The target is the Halobacterial output domain-containing protein from Halobacteria.

Target sequence: MSTVDSSSTSAADGETSVSFAVVEAVSAAVETPPLELPPLARAIDPDALNALFTDSRPGSQVEFRYAGCVVTVRSDRTVTVSADD

Starting nanobody binder, numbered sequentially along the chain: QVQLVESGGGLVQAGGSLRLSCAASGRIGDNWIMGWFRQAPGKEREFVAAISLEGGILYYADSVKGRFTISRDNAKNTVYLQMNSLKPEDTAVYYCAATSGPYYLFDRPEKYDYWGQGTQVTVSS

The two are predicted to dock like this:
Amino acid sequence: MSTVDSSSTSAADGETSVSFAVVEAVSAAVETPPLELPPLARAIDPDALNALFTDSRPGSQVEFRYAGCVVTVRSDRTVTVSADD
Amino acid sequence: QVQLVESGGGLVQAGGSLRLSCAASGRIGDNWIMGWFRQAPGKEREFVAAISLEGGILYYADSVKGRFTISRDNAKNTVYLQMNSLKPEDTAVYYCAATSGPYYLFDRPEKYDYWGQGTQVTVSS
């Protein structure tokens, strides 16, 4: 079991969507180029994910499985990735 | 028509655990979301956790992440809330809710179509 915290990616600067930050974080965690990952849409609707965090939501987190990882997106748009056992 | 029945509430000392159950009767589709809300006396109803039945996407209020776990029984239309490390501020009536609406509105009580009658959880210090 390996665990990687790749929470350095943030969408707070307005140029990075949460869905893009998720793909980048998972790409880094599993050492696989983004184009070789499964489509994010098979795990979670990317437009819906982005909409959740466009209108700041105090105090809520989303957790889902993607590409063999457990992905957590926090209300401050920080993304963390850990291995799915 | 869907009916929701909560169970598992009770009195527990701080630091203890409880497991709430919400059994749904009637027709629940895979595109539904089921969730838990809570209401303490004199407070507004507050989001706790939700699960998208398709895909198993989990949603948690920050105040309960790491302590509470929402899950689903694959064989039944039943959702569980495992509550660990309980604190006096968790004292509330816990309501189960369900909707076929968009899962991204998971924390909006007005978007849920079906509600249980609630189960009391009391955490003593």
């Amino acid at each position: 079991m390996s665990t990687v915290d790749s929470s350095s990616t943030s969408a707070a600067d307005g140029e990075t969507s949460v869905s893009f930050a998720v793909v980048e974080a998972v790409s880094a965690a599993v050492e696989t180029p983004p184009l070789e990952l499964p489509p994010l849409a098979r795990a979670i609707d990317p437009d819906a994910l982005n909409a959740l965090f466009t209108d700041s939501r105090p105090g809520s987190q989303v957790e889902f499985r993607y590409a063999g990882c457990v992905v957590t997106v926090r209300s401050d748009r920080t993304v963390t990735v850990s291995a799915d056992d | 028509q869907v009916q929701l029945v909560e169970s598992g509430g009770g009195l527990v000392q701080a630091g203890g655990s409880l497991r709430l159950s919400c059994a749904a009767s009637g027709r629940i589709g895979d595109n539904w979301i089921m969730g838990w809300f809570r209401q303490a006396p004199g407070k507004e109803r507050e989001f706790v956790a939700a699960i998208s039945l398709e895909g198993g996407i989990l949603y948690y209020a920050d105040s309960v992440k790491g302590r509470f776990t929402i899950s689903r029984d694959n064989a039944k239309n039943t959702v569980y809330l495992q509550m660990n490390s309980l604190k006096p501020e968790d004292t509330a009536v816990y309501y189960c809710a369900a909707t076929s609406g968009p899962y991204y509105l998971f924390d909006r009580p007005e978007k849920y179509d079906y509600w249980g009658q609630g189960t009391q959880v009391t955490v003593s210090s």

Every structure and change in binding described here is predicted by computation rather than measured.

## Mutant 1

Binder Y59 packs against target V62, while binder Y104 touches target A48 and L52 and makes a backbone hydrogen bond to target R57. What do Y59W and Y104I do together?

Computed binding goes down sharply, and the binder cannot be placed with confidence. Either reshaped side chain may fit poorly.

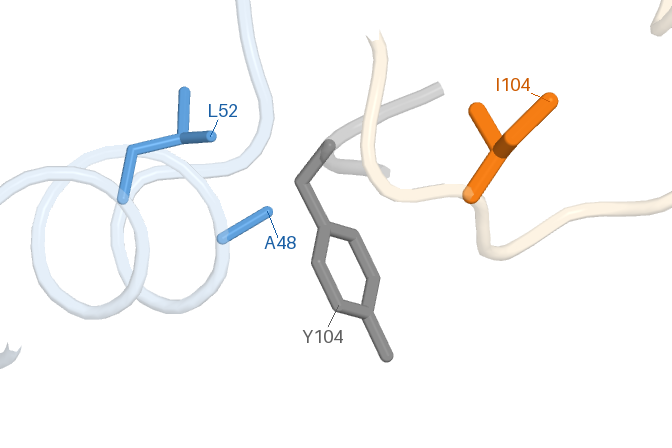
Y104I is overlaid on the parent's pose, with the old side chain gray, the new one orange, and target A48 and L52 blue. Each close-up shows one of several predicted models, with close polar atoms joined by dashes; the description keeps to bonds found in a majority of the models.

## Mutant 2

In the binder's CDR2 loop, I57 touches target I44 and F64, and L58 rests against target E63, their backbones hydrogen-bonded. How do I57M and L58I fare?

They send computed binding far down, leaving no reliable pose. Both positions stay hydrophobic, so shape probably matters at one or both.

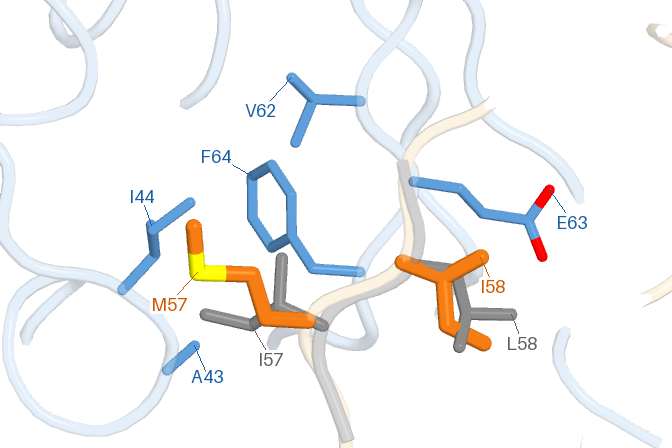
I57M and L58I are overlaid on the parent's pose near target I44, E63 and F64.

## Mutant 3

Binder Y59 contacts target V62, whereas Y103, in the binder's CDR3 loop, has no steady partner. What follows from Y59S with Y103K?

Computed binding goes down steeply, with no dependable placement. Serine may offer target V62 too little nonpolar surface, though the added charge could also contribute.

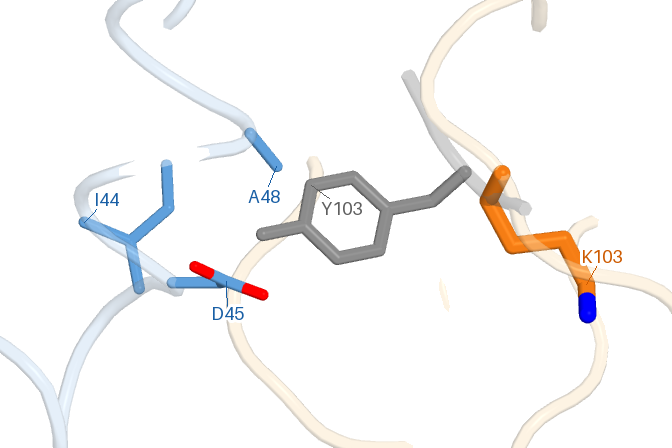
Y103K is overlaid on the parent's pose near target I44, D45 and A48.

## Mutant 4

Y59K changes the binder residue beside target V62, and F106I replaces a ring lying against target L52 and S60. Which way does computed binding move?

It goes down a long way, and no convincing complex emerges. A charge beside valine and the loss of aromatic packing are both plausible causes.

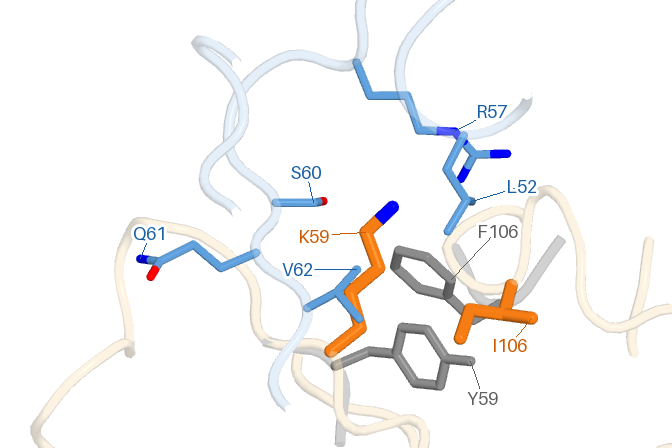
Y59K and F106I are overlaid on the parent's pose near target L52, S60 and V62.

## Mutant 5

Binder I57 sits against target I44 and F64. What happens when I57L alone moves its side-chain branch?

Computed binding goes down heavily, and the pose becomes uncertain. Leucine matches isoleucine in size, so this patch seems sensitive to shape.

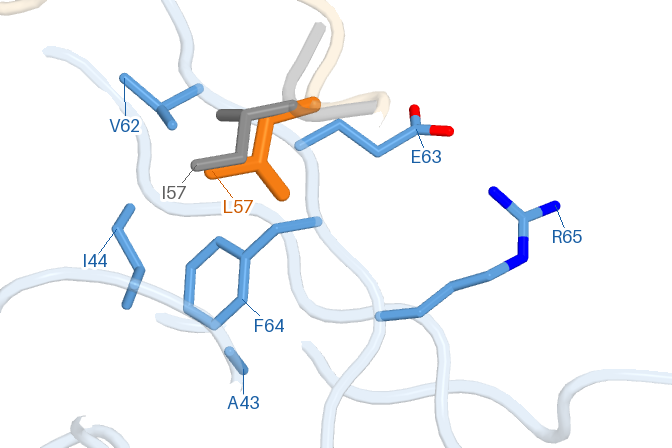
I57L is overlaid on the parent's pose near target I44 and F64.

## Mutant 6

Binder Y103 makes no lasting target contact. What does Y103S do by itself?

Computed binding goes up, and Y103S enters the parent sequence. Serine has no steady partner either. Elsewhere, binder K65 loses its salt bridge to target E63 and nears the like-charged target R74. These contacts do not explain the gain.

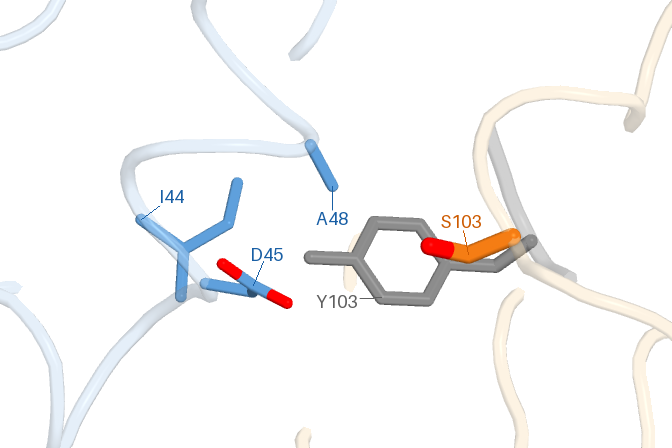
Y103S is shown with target I44, D45 and A48.

## Mutant 7

Binder Y59 touches target V62, and binder D107 forms a salt bridge with target R57. What comes of Y59V with D107Q?

The pair takes computed binding up, and both mutations are kept. Binder V59 still touches target V62, while Q107 trades the salt bridge for a hydrogen bond to target S60. Binder Y104 loses its bond to target R57, and binder F106 leaves target S60. Compact valine may suit the target's strand better, though this mutant cannot separate the two effects.

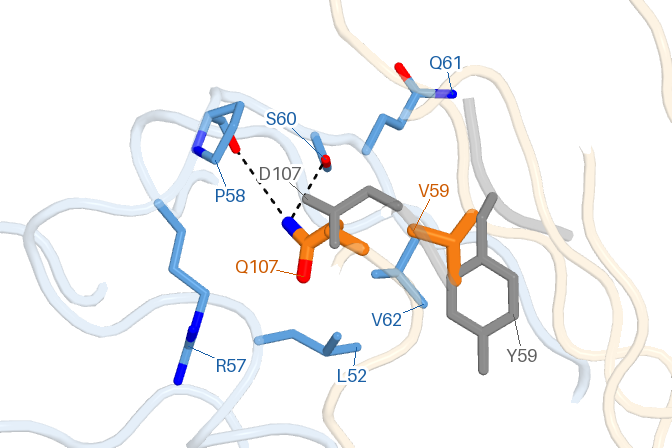
Y59V and D107Q are shown with target R57, S60 and V62.

## Mutant 8

Binder Q107 hydrogen-bonds to target S60, and binder P109 has no regular contact. How does the design respond to Q107N and P109E?

Computed binding goes up, making this the parent sequence. Binder N107 only grazes target L52, R57 and S60, and E109 finds no steady partner. However, binder E110 gains a salt bridge to target R57, so a loop adjustment may underlie the gain.

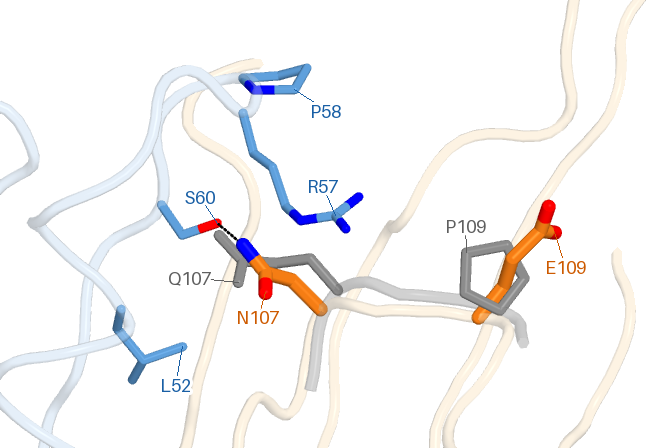
Q107N and P109E are shown with target L52, R57 and S60.

## Mutant 9

Binder L58 packs and pairs backbones with target E63, while binder N107 brushes target L52, R57 and S60. What is the effect of L58V with N107M?

Computed binding goes down markedly. V58 keeps the leucine's contacts and M107 settles against target R57 and S60, but binder E110 loses its salt bridge. Methionine may disrupt that charge pair, although valine could share the blame.

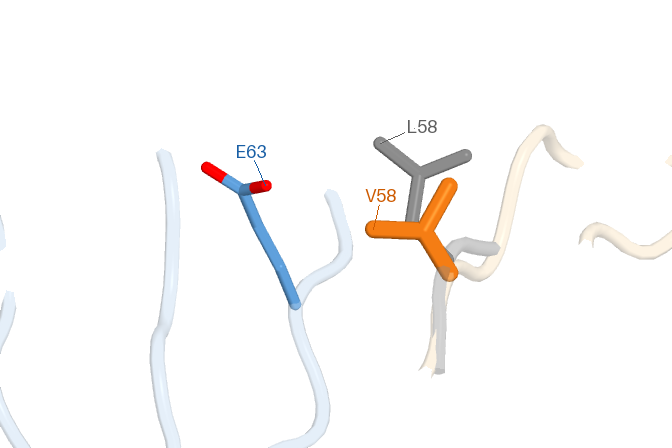
L58V is shown with target E63.

## Mutant 10

Binder V59 lies against target V62. What happens when V59Y restores the starting residue?

The reversal drives computed binding far down, although tyrosine still touches target V62. This single mutation shows that valine is preferred in this parent sequence, perhaps because a ring fits less comfortably beside the target's strand.

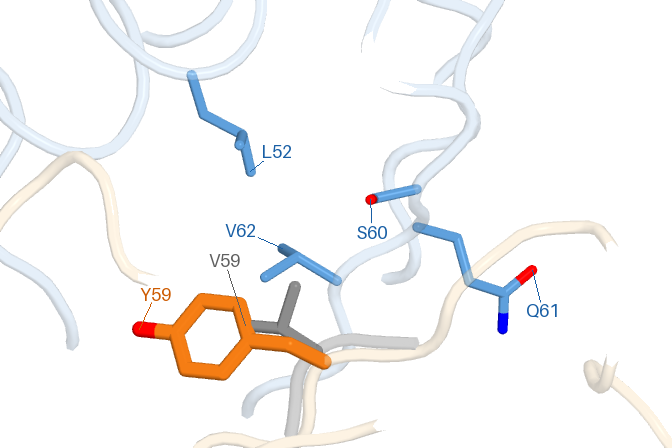
V59Y is shown with target L52 and V62.

## Mutant 11

Binder L58 pairs with target E63. Binder R108 now forms a salt bridge with target D55 and rests against the like-charged target R57. What do L58D and R108G bring?

Computed binding goes down sharply, with no trustworthy pose. Aspartate may repel target E63, while glycine cannot form the salt bridge and may loosen the loop.

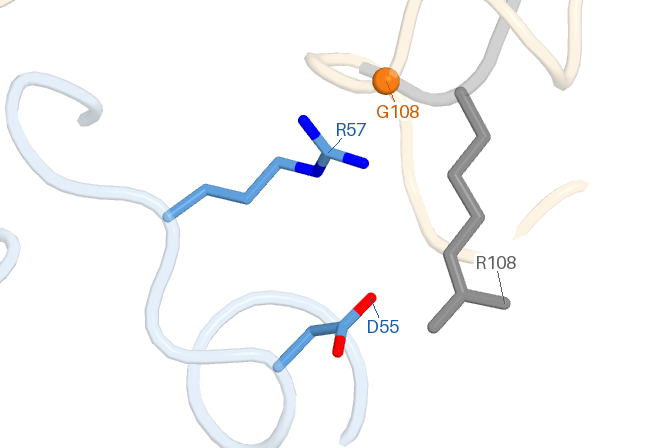
R108G is shown with target D55 and R57.

## Mutant 12

Binder I57 contacts both I44 and F64 of the target. How does I57W compare?

Computed binding goes down. Tryptophan keeps target I44 but loses F64, while binder N107 gains contact with target L52. The broad ring probably matches the hydrophobic patch less well.

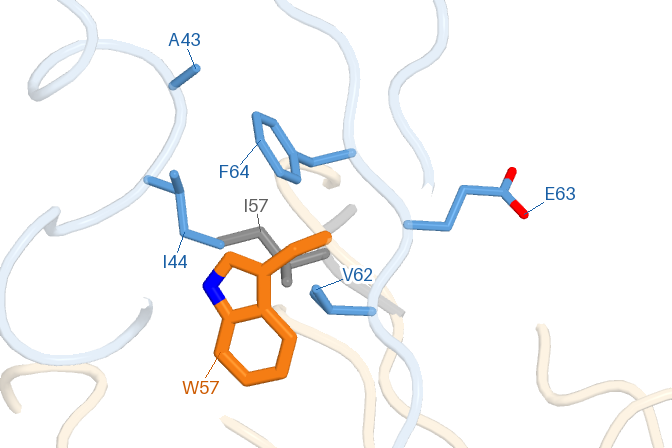
I57W is shown with target I44 and F64.

## Mutant 13

Binder L58 leans on target E63 and bonds to its backbone, and binder L105 touches target A51. Where do L58F and L105V lead?

Computed binding goes up, and both join the parent sequence. F58 keeps only the backbone bond, and V105 still touches target A51. Binder V59 and N107 now both pack against target L52, suggesting a closer fit to that helix, which either mutation could produce.

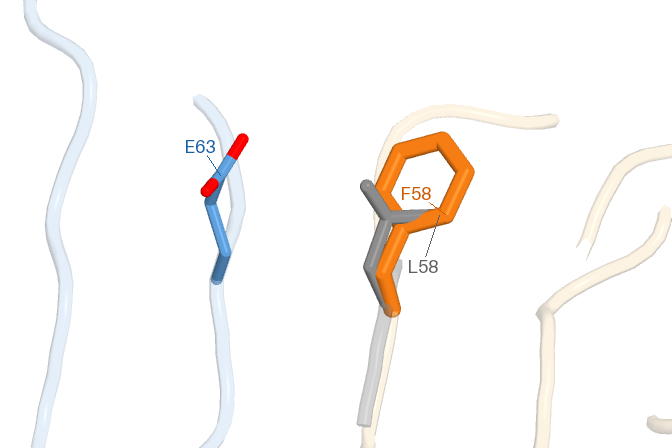
L58F is shown with target E63.

## Mutant 14

Binder I57 touches target I44 and F64, while binder R108 pairs its charge with target D55 and contacts target R57. What results from I57Y and R108Y?

Computed binding goes down by a wide margin. Binder Y57 retains both partners. Y108 touches target D55 and R57, with a hydrogen bond replacing the salt bridge, and binder N107 loses target L52. The missing charge pair or the extra bulk may be responsible.

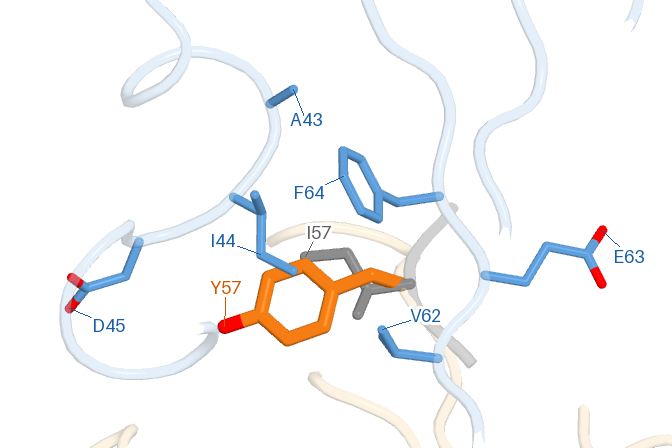
I57Y is shown with target I44 and F64.

## Mutant 15

Binder F58 shares a backbone hydrogen bond with target E63, and binder Y104 rests on target A48. How do F58S and Y104L perform?

They bring computed binding far down. Both contacts survive, but binder V59 and N107 lose target L52, and binder V105 loses target A51. One or both rings may help hold the loops against the helix.

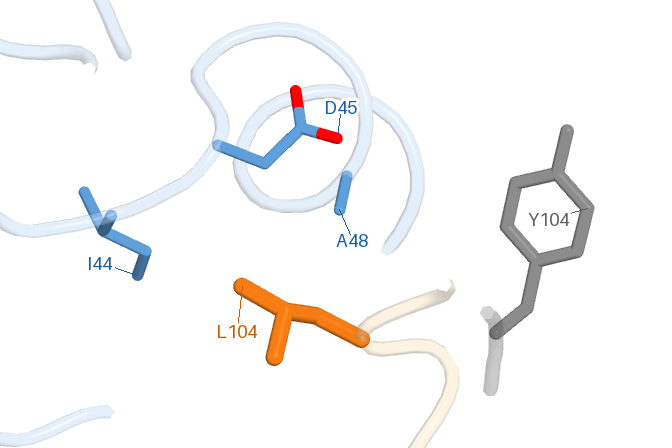
Y104L is shown near target I44, D45 and A48, with the parent overlaid on the mutant's pose.

## Mutant 16

Binder F58 bonds to the backbone of target E63, and binder V59 touches target L52 and V62. What follows from F58L with V59T?

Computed binding goes down steeply, and the binder has no reliable placement. Threonine resembles valine in shape, but its hydroxyl may be unwelcome among nonpolar neighbors. Losing the phenylalanine could also matter.

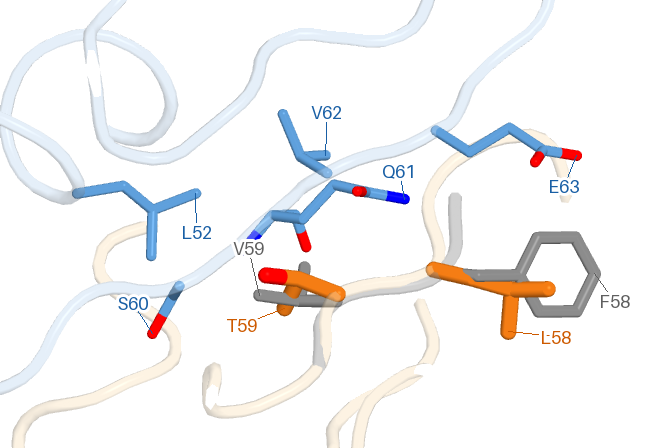
F58L and V59T are overlaid on the parent's pose near target L52, V62 and E63.

## Mutant 17

Binder I57 meets target I44 and F64, and binder V59 meets target L52 and V62. What do I57N and V59E do?

Computed binding goes far down, and no clear pose remains. The likely cost is burying an amide and a charge against hydrophobic side chains, which cannot replace their bonds to water.

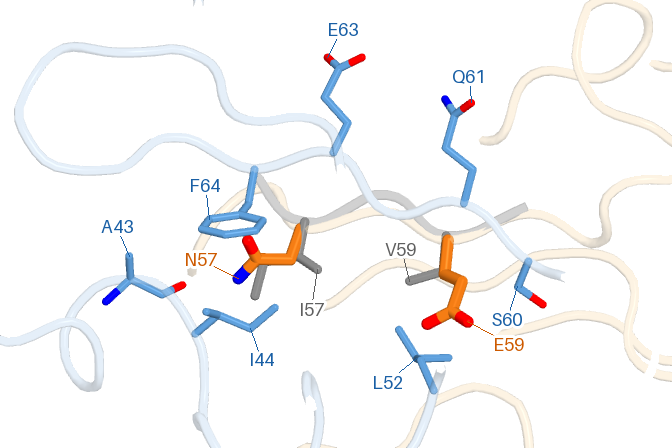
I57N and V59E are overlaid on the parent's pose near target I44, L52 and F64.

## Mutant 18

Binder F58 pairs backbones with target E63, while binder V59 contacts target L52 and V62. What is the result of F58N with V59I?

Computed binding goes down greatly. N58 preserves the backbone bond, but I59 touches only target V62. The extra carbon, the loss of the neighboring ring, or both may upset the fit.

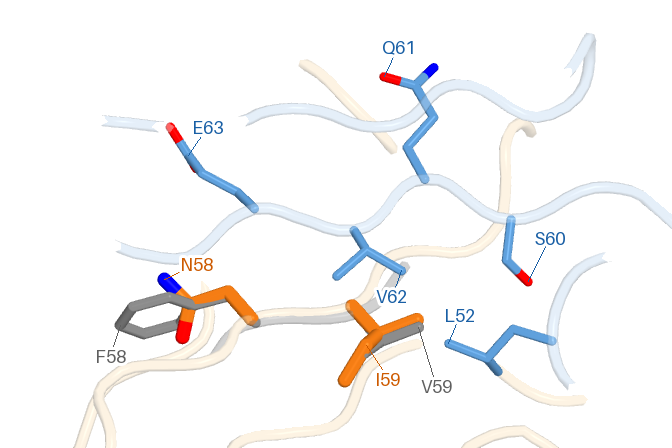
F58N and V59I are shown with target L52, V62 and E63.

## What the predictions favor

The best design is mutant 13, whose computed binding is far above the start's and whose predicted interface is confident. Relative to the start, it carries L58F, Y59V, Y103S, L105V, D107N and P109E.

Final sequence: QVQLVESGGGLVQAGGSLRLSCAASGRIGDNWIMGWFRQAPGKEREFVAAISLEGGIFVYADSVKGRFTISRDNAKNTVYLQMNSLKPEDTAVYYCAATSGPSYVFNREEKYDYWGQGTQVTVSS

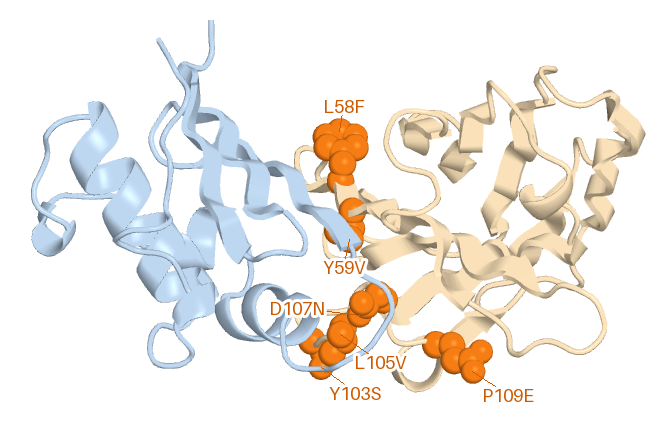
The final complex shows the target in pale blue and the binder in pale orange, with side chains that differ from the start as orange spheres.

The predictions favor backbone pairing along the target's strand and adjoining loop, with binder F58, Y60 and D62 bonding to target E63, Q61 and G59, respectively. Beside this they favor closely fitted, branched hydrophobic side chains: binder I57 on target I44 and F64, and binder V59 on target L52 and V62. Phenylalanine appears to suit binder position 58, though its gain comes together with L105V.

In CDR3, the favored design covers target A48, A51 and L52 with the aromatic or nonpolar binder residues Y104, V105 and F106, assisted by N107. Binder R108 and E110 supply opposite charges to target D55 and R57, and serine is preferred to tyrosine at binder position 103.

The predictions argue against replacing binder I57, even with leucine, or restoring tyrosine at 59. Less directly, since the evidence comes from paired mutations, they discourage polar or charged residues at binder positions 58 and 59, removing the rings at 104 and 106, and giving up either CDR3 salt bridge.